# Side-chain requirements for a nanobody against a PEP-utilising enzyme mobile domain

The target is a PEP-utilising enzyme mobile domain-containing protein from the Terrabacteria group, and the sequence used may represent a single domain of it. The site consists of β-strands and adjoining loops, where small and aliphatic residues lie among charged ones. The chemical problem is to cover the nonpolar surface while satisfying the polar groups, including the backbone, that a binder would shield from water.

Target sequence: MGCALSADIKGFAGAAGVVTGRVRVIFSADNAEELQPGEILCAPATNIGWTVIFPRAAAIITDIGAPLSHAAIVAREFGIPAVVGCGNATTVLKTGDLVAVDGAKGTVTLIEEKTSP

Starting nanobody (VHH) sequence: QVKLEESGGGLVQAGGSLRLSCAASERSATKYNTAWFRQAPGAEREFVAVILGLGDLTYYADSVKGRFTISRDNAKVTVYLQMNNLKREDTAVYFCAVLRLFGNLQRENSYDYWGQGTQVTVSS

A model of the two together, with the target as the first chain:
């Protein structure tokens, strides 16, 4: 009976905005080229080595980071939403997951793709 | 081509309520993200609310949160904006828009199709 909660991932607000898209989980800057344009990047952390792929990302999600972290500051400069410091995003989310990222609230919501009849 | 038809605008006293409707010409639009934007005279078009085609998630601009409610009737292929406790600053032309693809839900340039708009005027 009771509805299972959709997994809500909470972090810090990094960069405001609300976006929907498919997640790509990338653990290393060496694999950053795997991010397809319009996908949502989910990574343990980002640094200067990742900055080149930020323009492809519809949003940024990190496990580690703070509101003034590199990821949050750069995401604001590119105008893309970011939720940082989630702690568990890379273990909860899988590449291909459909999510809504609310950068102002610091939340990531997994969207179940079944449509109610 | 998806055509959107807004209705329900009009003149209302401050504190009053209106319900706007956005009817889509094609049933496929039930899977789209549907948003309302508004534009006051001399201002840029601003985001008001969106309802996702999948998952029934909703998001609101801070200025309307708690007063406006967006909802959907898939049988009628229609999205509604219930506007309560209207204020003079809510006076604007309200536009319905749909986004077929994923993207930034609050940015007007993300949206593929737009209605013609319906005027809402809130008197003191």
């Amino acid at each position: 009976m009771g509805c299972a909660l959709s997994a809500d991932i909470k972090g810090f607000a990094g960069a405001a905005g609300v976006v929907t898209g498919r997640v790509r989980v990338i653990f290393s800057a060496d694999n950053a080229e795997e991010l397809q344009p319009g996908e949502i990047l989910c990574a343990p952390a980002t640094n200067i080595g990742w900055t080149v792929i930020f323009p492809r990302a519809a949003a940024i999600i990190t496990d580690i980071g703070a509101p003034l972290s590199h990821a949050a500051i750069v995401a604001r400069e590119f105008g893309i939403p970011a939720v940082v410091g989630c702690g568990n995003a890379t273990t909860v989310l899988k590449t291909g997951d459909l999510v809504a990222v609310d950068g102002a609230k610091g939340t990531v919501t997994l969207i179940e793709e079944k449509t109610s009849p | 081509q998806v055509k959107l038809e807004e209705s329900g605008g009009g003149l209302v006293q401050a504190g009053g309520s209106l319900r706007l409707s956005c009817a889509a010409s094609e049933r496929s639009a039930t899977k789209y993200n549907t948003a309302w934007f508004r534009q006051a005279p001399g201002a840029e078009r601003e985001f008001v609310a969106v309802i996702l085609g999948l998952g029934d998630l909703t998001y609101y601009a801070d200025s309307v949160k708690g007063r406006f409610t967006i909802s959907r009737d898939n049988a009628k292929v229609t999205v509604y904006l219930q506007m309560n406790n209207l204020k003079r600053e809510d006076t604007a032309v309200y536009f319905c828009a749909v986004l077929r693809l994923f993207g930034n839900l609050q940015r007007e340039n993300s949206y593929d199709y737009w209605g013609q708009g319906t005027q809402v005027t809130v008197s003191s």

Residues are numbered sequentially along each chain, not by an antibody numbering scheme. All structures and changes in binding described here are computed predictions, not measurements.

In the starting model, CDR3 of the binder follows a target strand. Binder Gly103 and Leu105 form backbone-to-backbone hydrogen bonds with target Thr20 and Val18, respectively, and binder Phe102, Leu105 and Gln106 add side-chain contacts. CDR2 contributes Leu52, Leu57 and Tyr59. Each mutant is compared with the parent sequence, meaning the best design up to that point. Mutated positions always belong to the binder.

## 1. Position 28

Changing serine 28 to threonine in CDR1 is predicted to be harmless, scoring about level with the parent sequence, which is retained. Neither residue keeps a stable contact with the target, so the added methyl group has no evident partner. Elsewhere, binder Phe102 gains a contact with target Arg22, without a net advantage.

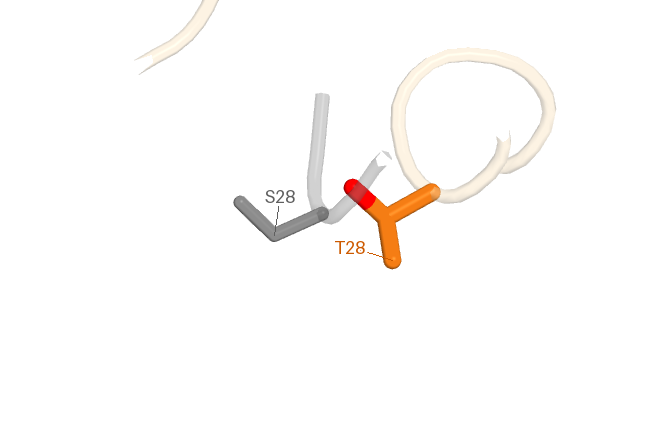
Serine 28 to threonine, with the old side chain in gray and the new in orange; target residues, blue in the close-ups, are too distant to appear here. Only one of the repeated predictions is pictured each time, with dashes for its possible hydrogen bonds; the text counts only contacts that most of the models share.

## 2. Positions 54 and 106

Combining leucine 54 to isoleucine with glutamine 106 to leucine is predicted to be severely damaging. In the parent sequence, Leu54 of CDR2 grazes target Leu98, Ile111 and Glu113, while Gln106 of CDR3 rests against target Val18. The mutant cannot be placed reliably on the target. One mutation moves a branch closer to the backbone and the other removes an amide, but their effects cannot be separated here.

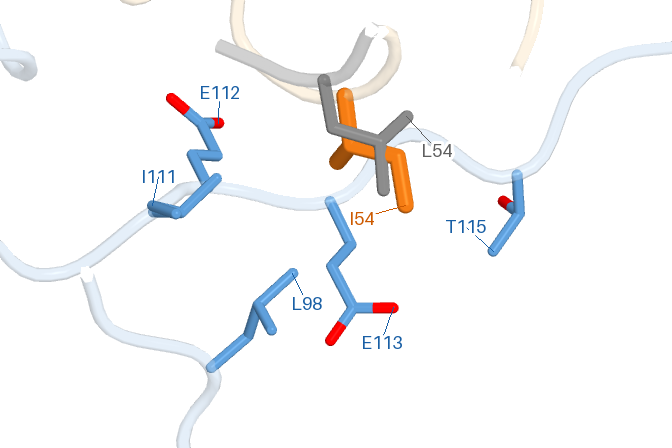
Leucine 54 to isoleucine, with target Leu98, Ile111, Glu112, Glu113 and Thr115.

## 3. Positions 104 and 105

The mutant carrying asparagine 104 to glutamate and leucine 105 to phenylalanine scores far below the parent sequence. Asn104 originally brushes target Val18, Val19 and Pro81, and Leu105 lies across target Val18 and Thr20. No dependable complex is obtained for the mutant. A charge beside nonpolar residues or a rigid ring next to the paired backbones could each be responsible.

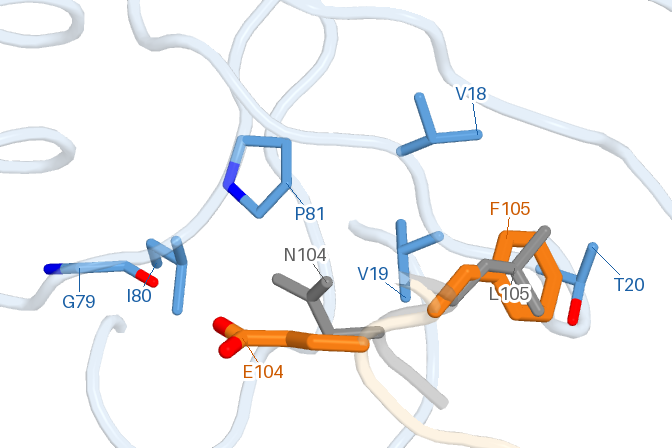
Asparagine 104 to glutamate and leucine 105 to phenylalanine, overlaid on the parent pose near target Val18, Val19, Thr20 and Pro81.

## 4. Position 54

With leucine 54 to phenylalanine, predicted affinity is lower. The ring makes fuller contact with target Leu98, Ile111 and Glu113, which the leucine only skims. These contacts do not account for the loss, and they show that covering more surface need not improve a design.

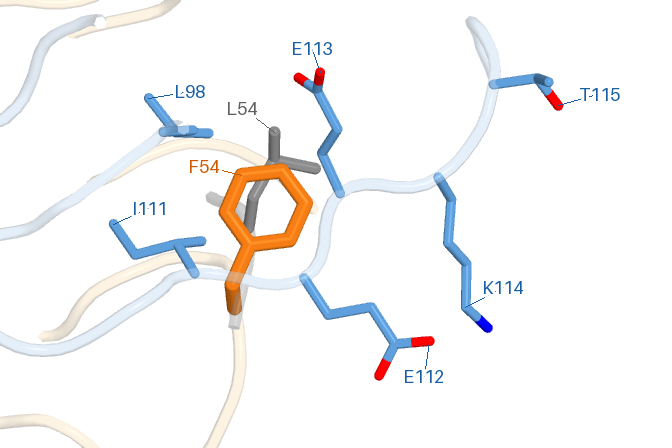
Leucine 54 to phenylalanine beside target Leu98, Ile111 and Glu113.

## 5. Positions 103 and 105

Glycine 103 to methionine together with leucine 105 to arginine is computed to be highly unfavorable. Both original residues hydrogen-bond to the target backbone, at Thr20 and Val18, and the mutant has no well-defined binding mode. Long side chains may disturb this close approach of the main chains, although the cost cannot be assigned to either mutation.

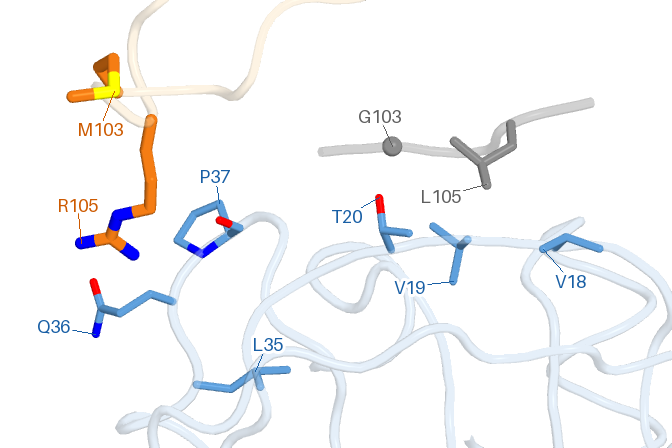
Glycine 103 to methionine and leucine 105 to arginine, superposed on the parent pose with target Val18, Val19, Thr20, Leu35, Gln36 and Pro37.

## 6. Position 105

Leucine 105 to aspartate, made alone, is predicted to be very harmful. The leucine covers target Val18 and Thr20 while its backbone pairs with Val18; with aspartate, the position of the binder becomes uncertain. A carboxylate is costly to dehydrate and replaces none of the nonpolar surface. Together with the phenylalanine and arginine double mutants, this suggests a preference for a medium-sized aliphatic side chain.

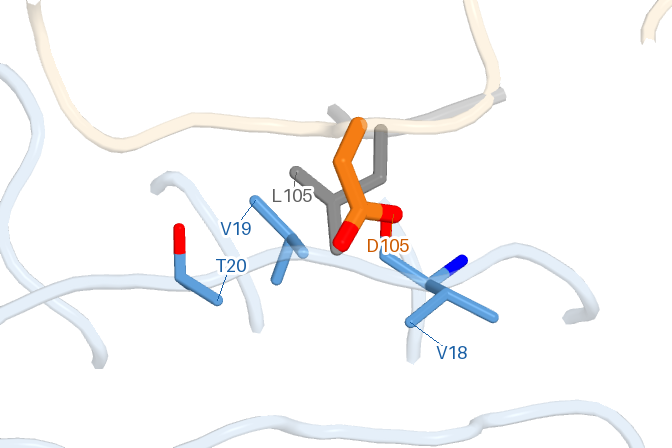
Leucine 105 to aspartate, laid onto the parent pose beside target Val18, Val19 and Thr20.

## 7. Position 52

Predicted affinity is much lower for leucine 52 to proline. This CDR2 leucine leans on target Thr20, and the prediction finds no convincing arrangement for the mutant. Proline has a shorter reach, lacks a backbone NH and restricts the main chain, so it may both remove the contact and distort the start of the loop.

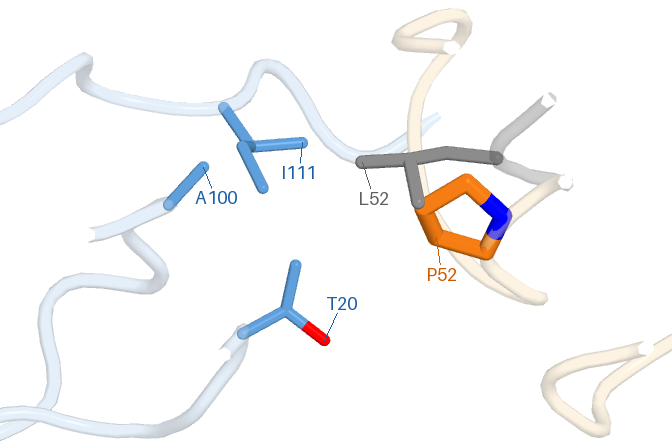
Leucine 52 to proline, with target Thr20, Ala100 and Ile111.

## 8. Position 103

Glycine 103 to arginine scores far below the parent sequence. The glycine hydrogen-bonds to the backbone of target Thr20, whereas the mutant yields no trustworthy model of the complex. As with methionine in mutant 5, a plausible reading is that this position has little room for a long side chain, or needs a backbone conformation that glycine adopts most easily.

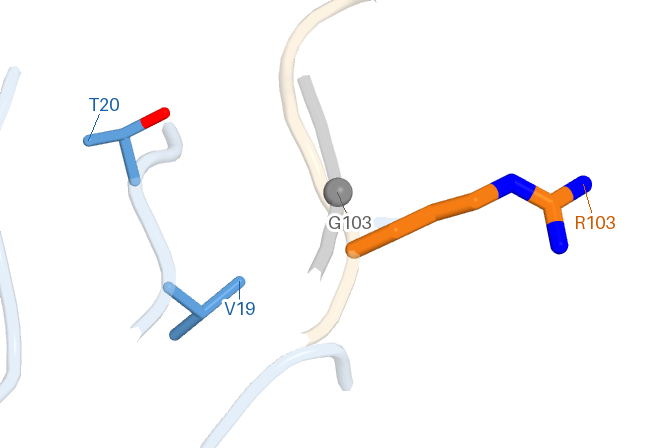
Glycine 103 to arginine next to target Val19 and Thr20.

## 9. Position 54

Leucine 54 to aspartate is computed to be unfavorable. The aspartate keeps the glancing contacts with target Leu98, Ile111 and Glu113 and extends them to target Glu112 and Lys114. Binder Phe102 again reaches target Arg22. A carboxylate probably suits neither the aliphatic residues nor the glutamates. Since phenylalanine also scores below leucine, both shape and polarity appear to matter here.

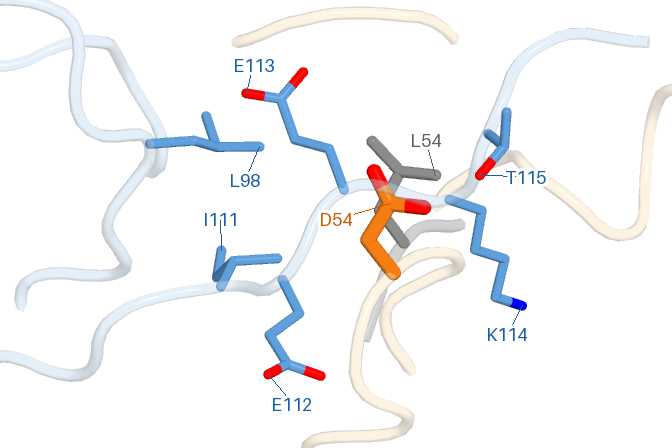
Leucine 54 to aspartate near target Leu98, Ile111, Glu112, Glu113 and Lys114.

## 10. Positions 52 and 102

The pairing of leucine 52 to tyrosine and phenylalanine 102 to serine is predicted to be strongly damaging. In the parent sequence, both residues contact target Thr20, and Phe102 also covers target Gly21 and Leu98. The mutant lacks a reliable docked structure. Added bulk at 52, lost nonpolar surface at 102, or both could explain the result.

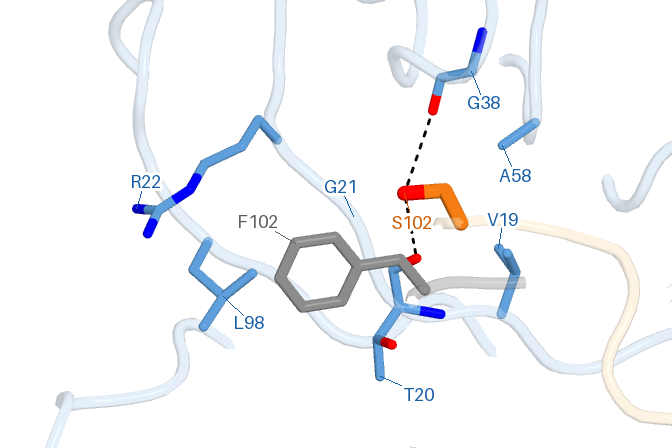
Phenylalanine 102 to serine, with target Thr20, Gly21, Arg22 and Leu98.

## 11. Position 104

For asparagine 104 to methionine, predicted affinity is lower. The asparagine has only marginal contact with target Val18, Val19 and Pro81, yet its replacement leaves the binding mode unresolved. Methionine, like the glutamate of mutant 3, is longer than asparagine. A short amide may better support the loop conformation between Gly103 and Leu105 of the binder.

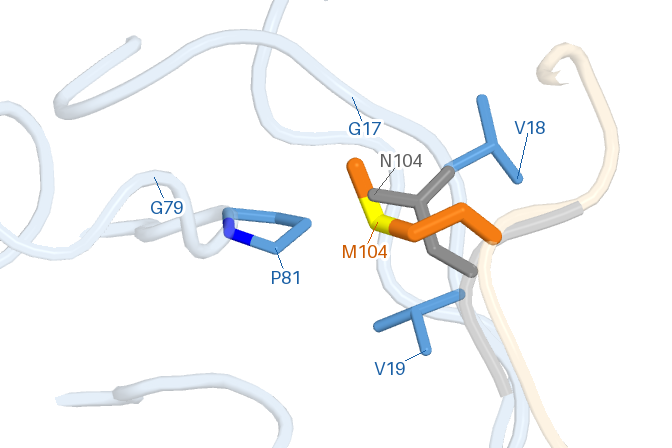
Asparagine 104 to methionine near target Val18, Val19, Gly79 and Pro81.

## 12. Position 106

On its own, glutamine 106 to leucine scores below the parent sequence. The leucine preserves the contact with target Val18 and adds one with target Gly17, so lost contact does not explain the decline. The position may be exposed enough to prefer a polar tip. The larger loss in mutant 2 suggests that isoleucine 54 added a cost there.

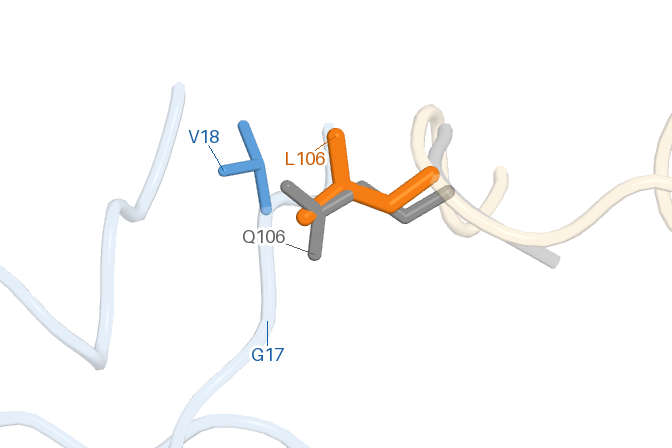
Glutamine 106 to leucine beside target Gly17 and Val18.

## 13. Positions 56 and 100

Aspartate 56 to glycine in CDR2, combined with arginine 100 to asparagine in CDR3, is predicted to be advantageous, and this mutant becomes the parent sequence. Neither position holds a persistent contact with the target before or after. Binder Phe102 gains target Arg22 as a neighbor, but it also does so in mutants 1 and 9 without improvement. The benefit may arise indirectly, from loop conformation or the removal of charges, and cannot be credited to either mutation alone.

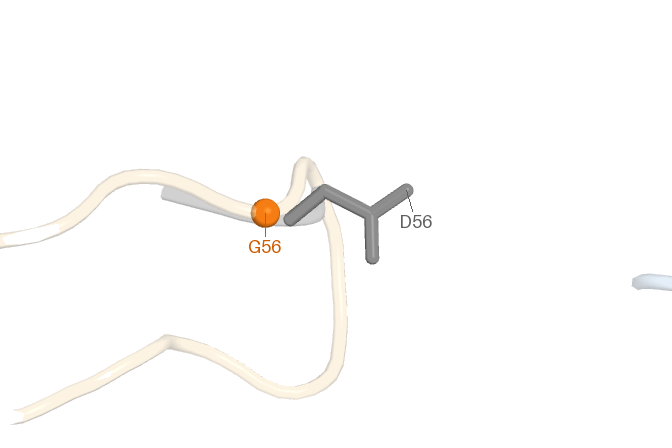
Aspartate 56 to glycine, with no target residue near enough to be drawn.

## 14. Position 52

Leucine 52 to isoleucine is predicted to be harmful relative to the new parent sequence. Isoleucine retains the contact with target Thr20 and also reaches target Ile111, so the contacts give no clear reason for the loss. Taken with proline and the tyrosine double mutant, it suggests that the position is sensitive to shape as well as hydrophobicity.

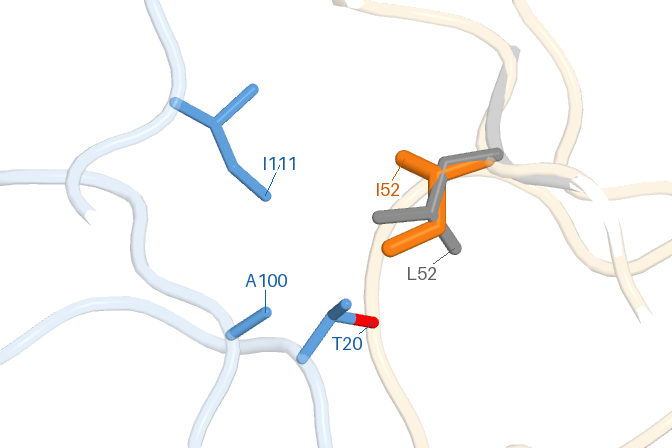
Leucine 52 to isoleucine, with target Thr20, Ala100 and Ile111.

## 15. Position 57

Shortening leucine 57 to valine is computed to be unfavorable. The leucine rests on target Thr109, whereas valine makes no sustained contact with the target. Binder Leu52 now meets target Ile111 and binder Tyr59 meets target Ala100, but these gains do not compensate. The length of leucine seems necessary to reach this part of the sheet.

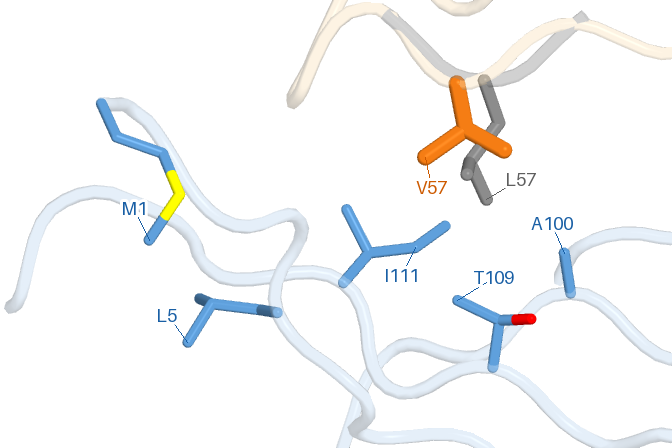
Leucine 57 to valine near target Ala100, Thr109 and Ile111.

## 16. Position 102

Predicted affinity is higher with phenylalanine 102 to valine, which is carried forward. In the parent sequence, the ring extends over target Gly21, Arg22 and Leu98. Valine gives up Arg22 and Leu98 and sits against target Thr20 and Gly21. A compact, β-branched side chain favors an extended backbone and may help CDR3 settle along the target strand. Serine, tested only in double mutant 10, is also small but lacks that branching and hydrophobicity.

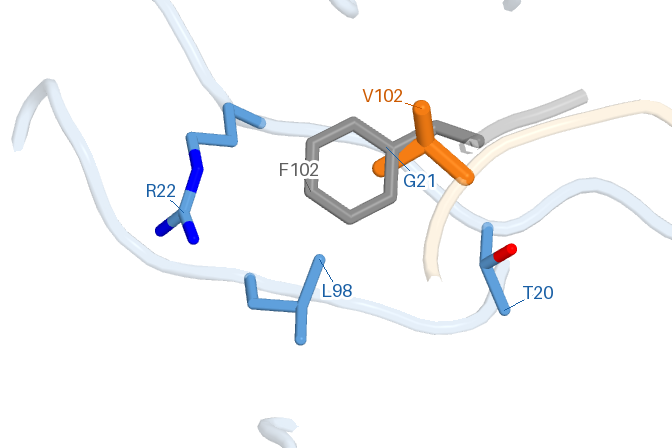
Phenylalanine 102 to valine, with target Thr20, Gly21, Arg22 and Leu98.

## 17. Position 59

Tyrosine 59 to tryptophan is predicted to be helpful and is adopted. The tyrosine contacts target Val18 and Asp102. Tryptophan keeps Val18, extends to target Ala100 and forms a hydrogen bond with target Asp102, while binder Leu52 gains contact with target Ile111. The indole probably suits this mixed patch because it offers a broad nonpolar face together with an NH donor for the carboxylate.

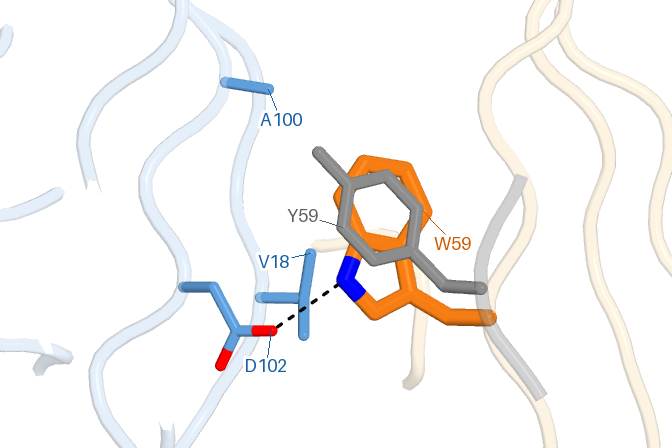
Tyrosine 59 to tryptophan, with target Val18, Ala100 and Asp102.

## Final design and preferences of the site

The best design overall is mutant 17, which carries aspartate 56 to glycine, tyrosine 59 to tryptophan, arginine 100 to asparagine and phenylalanine 102 to valine. It scores far above the starting nanobody, and its interface is predicted with confidence.

Final sequence: QVKLEESGGGLVQAGGSLRLSCAASERSATKYNTAWFRQAPGAEREFVAVILGLGGLTWYADSVKGRFTISRDNAKVTVYLQMNNLKREDTAVYFCAVLNLVGNLQRENSYDYWGQGTQVTVSS

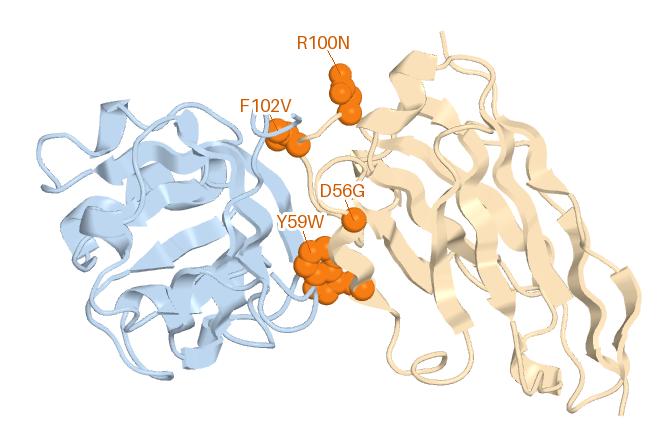
The final complex, with the target in pale blue, the binder in pale orange and side chains that differ from the start as orange spheres.

The predictions favor a CDR3 whose backbone pairs with the target strand from Val18 to Gly21. In the final model, binder Leu101 and Gly103 hydrogen-bond through their backbones to target Thr20, and binder Leu105 to target Val18. The preferred side chains are a compact valine at 102 over target Gly21, glycine at 103, a short asparagine at 104 against target Val19, leucine at 105 across target Val18 and Thr20, and a polar glutamine at 106 beside target Val18.

In CDR2, the predictions favor leucine at 52 for target Thr20 and Ile111, at 54 for target Ile111 and Glu113, and at 57 for target Thr109. Position 59 does best with a large aromatic donor that covers target Val18 and Ala100 and hydrogen-bonds to target Asp102. Outside the contact surface, Gly56 and Asn100 are favored as a pair.

The changes to avoid, on these predictions, are long or charged substitutions at binder positions 103 to 105, a nonpolar replacement at 106, and shortening, rebranching, enlarging or charging the CDR2 leucines. Additional contacts alone are a poor guide, since several mutants gain them and still score below their parent sequence.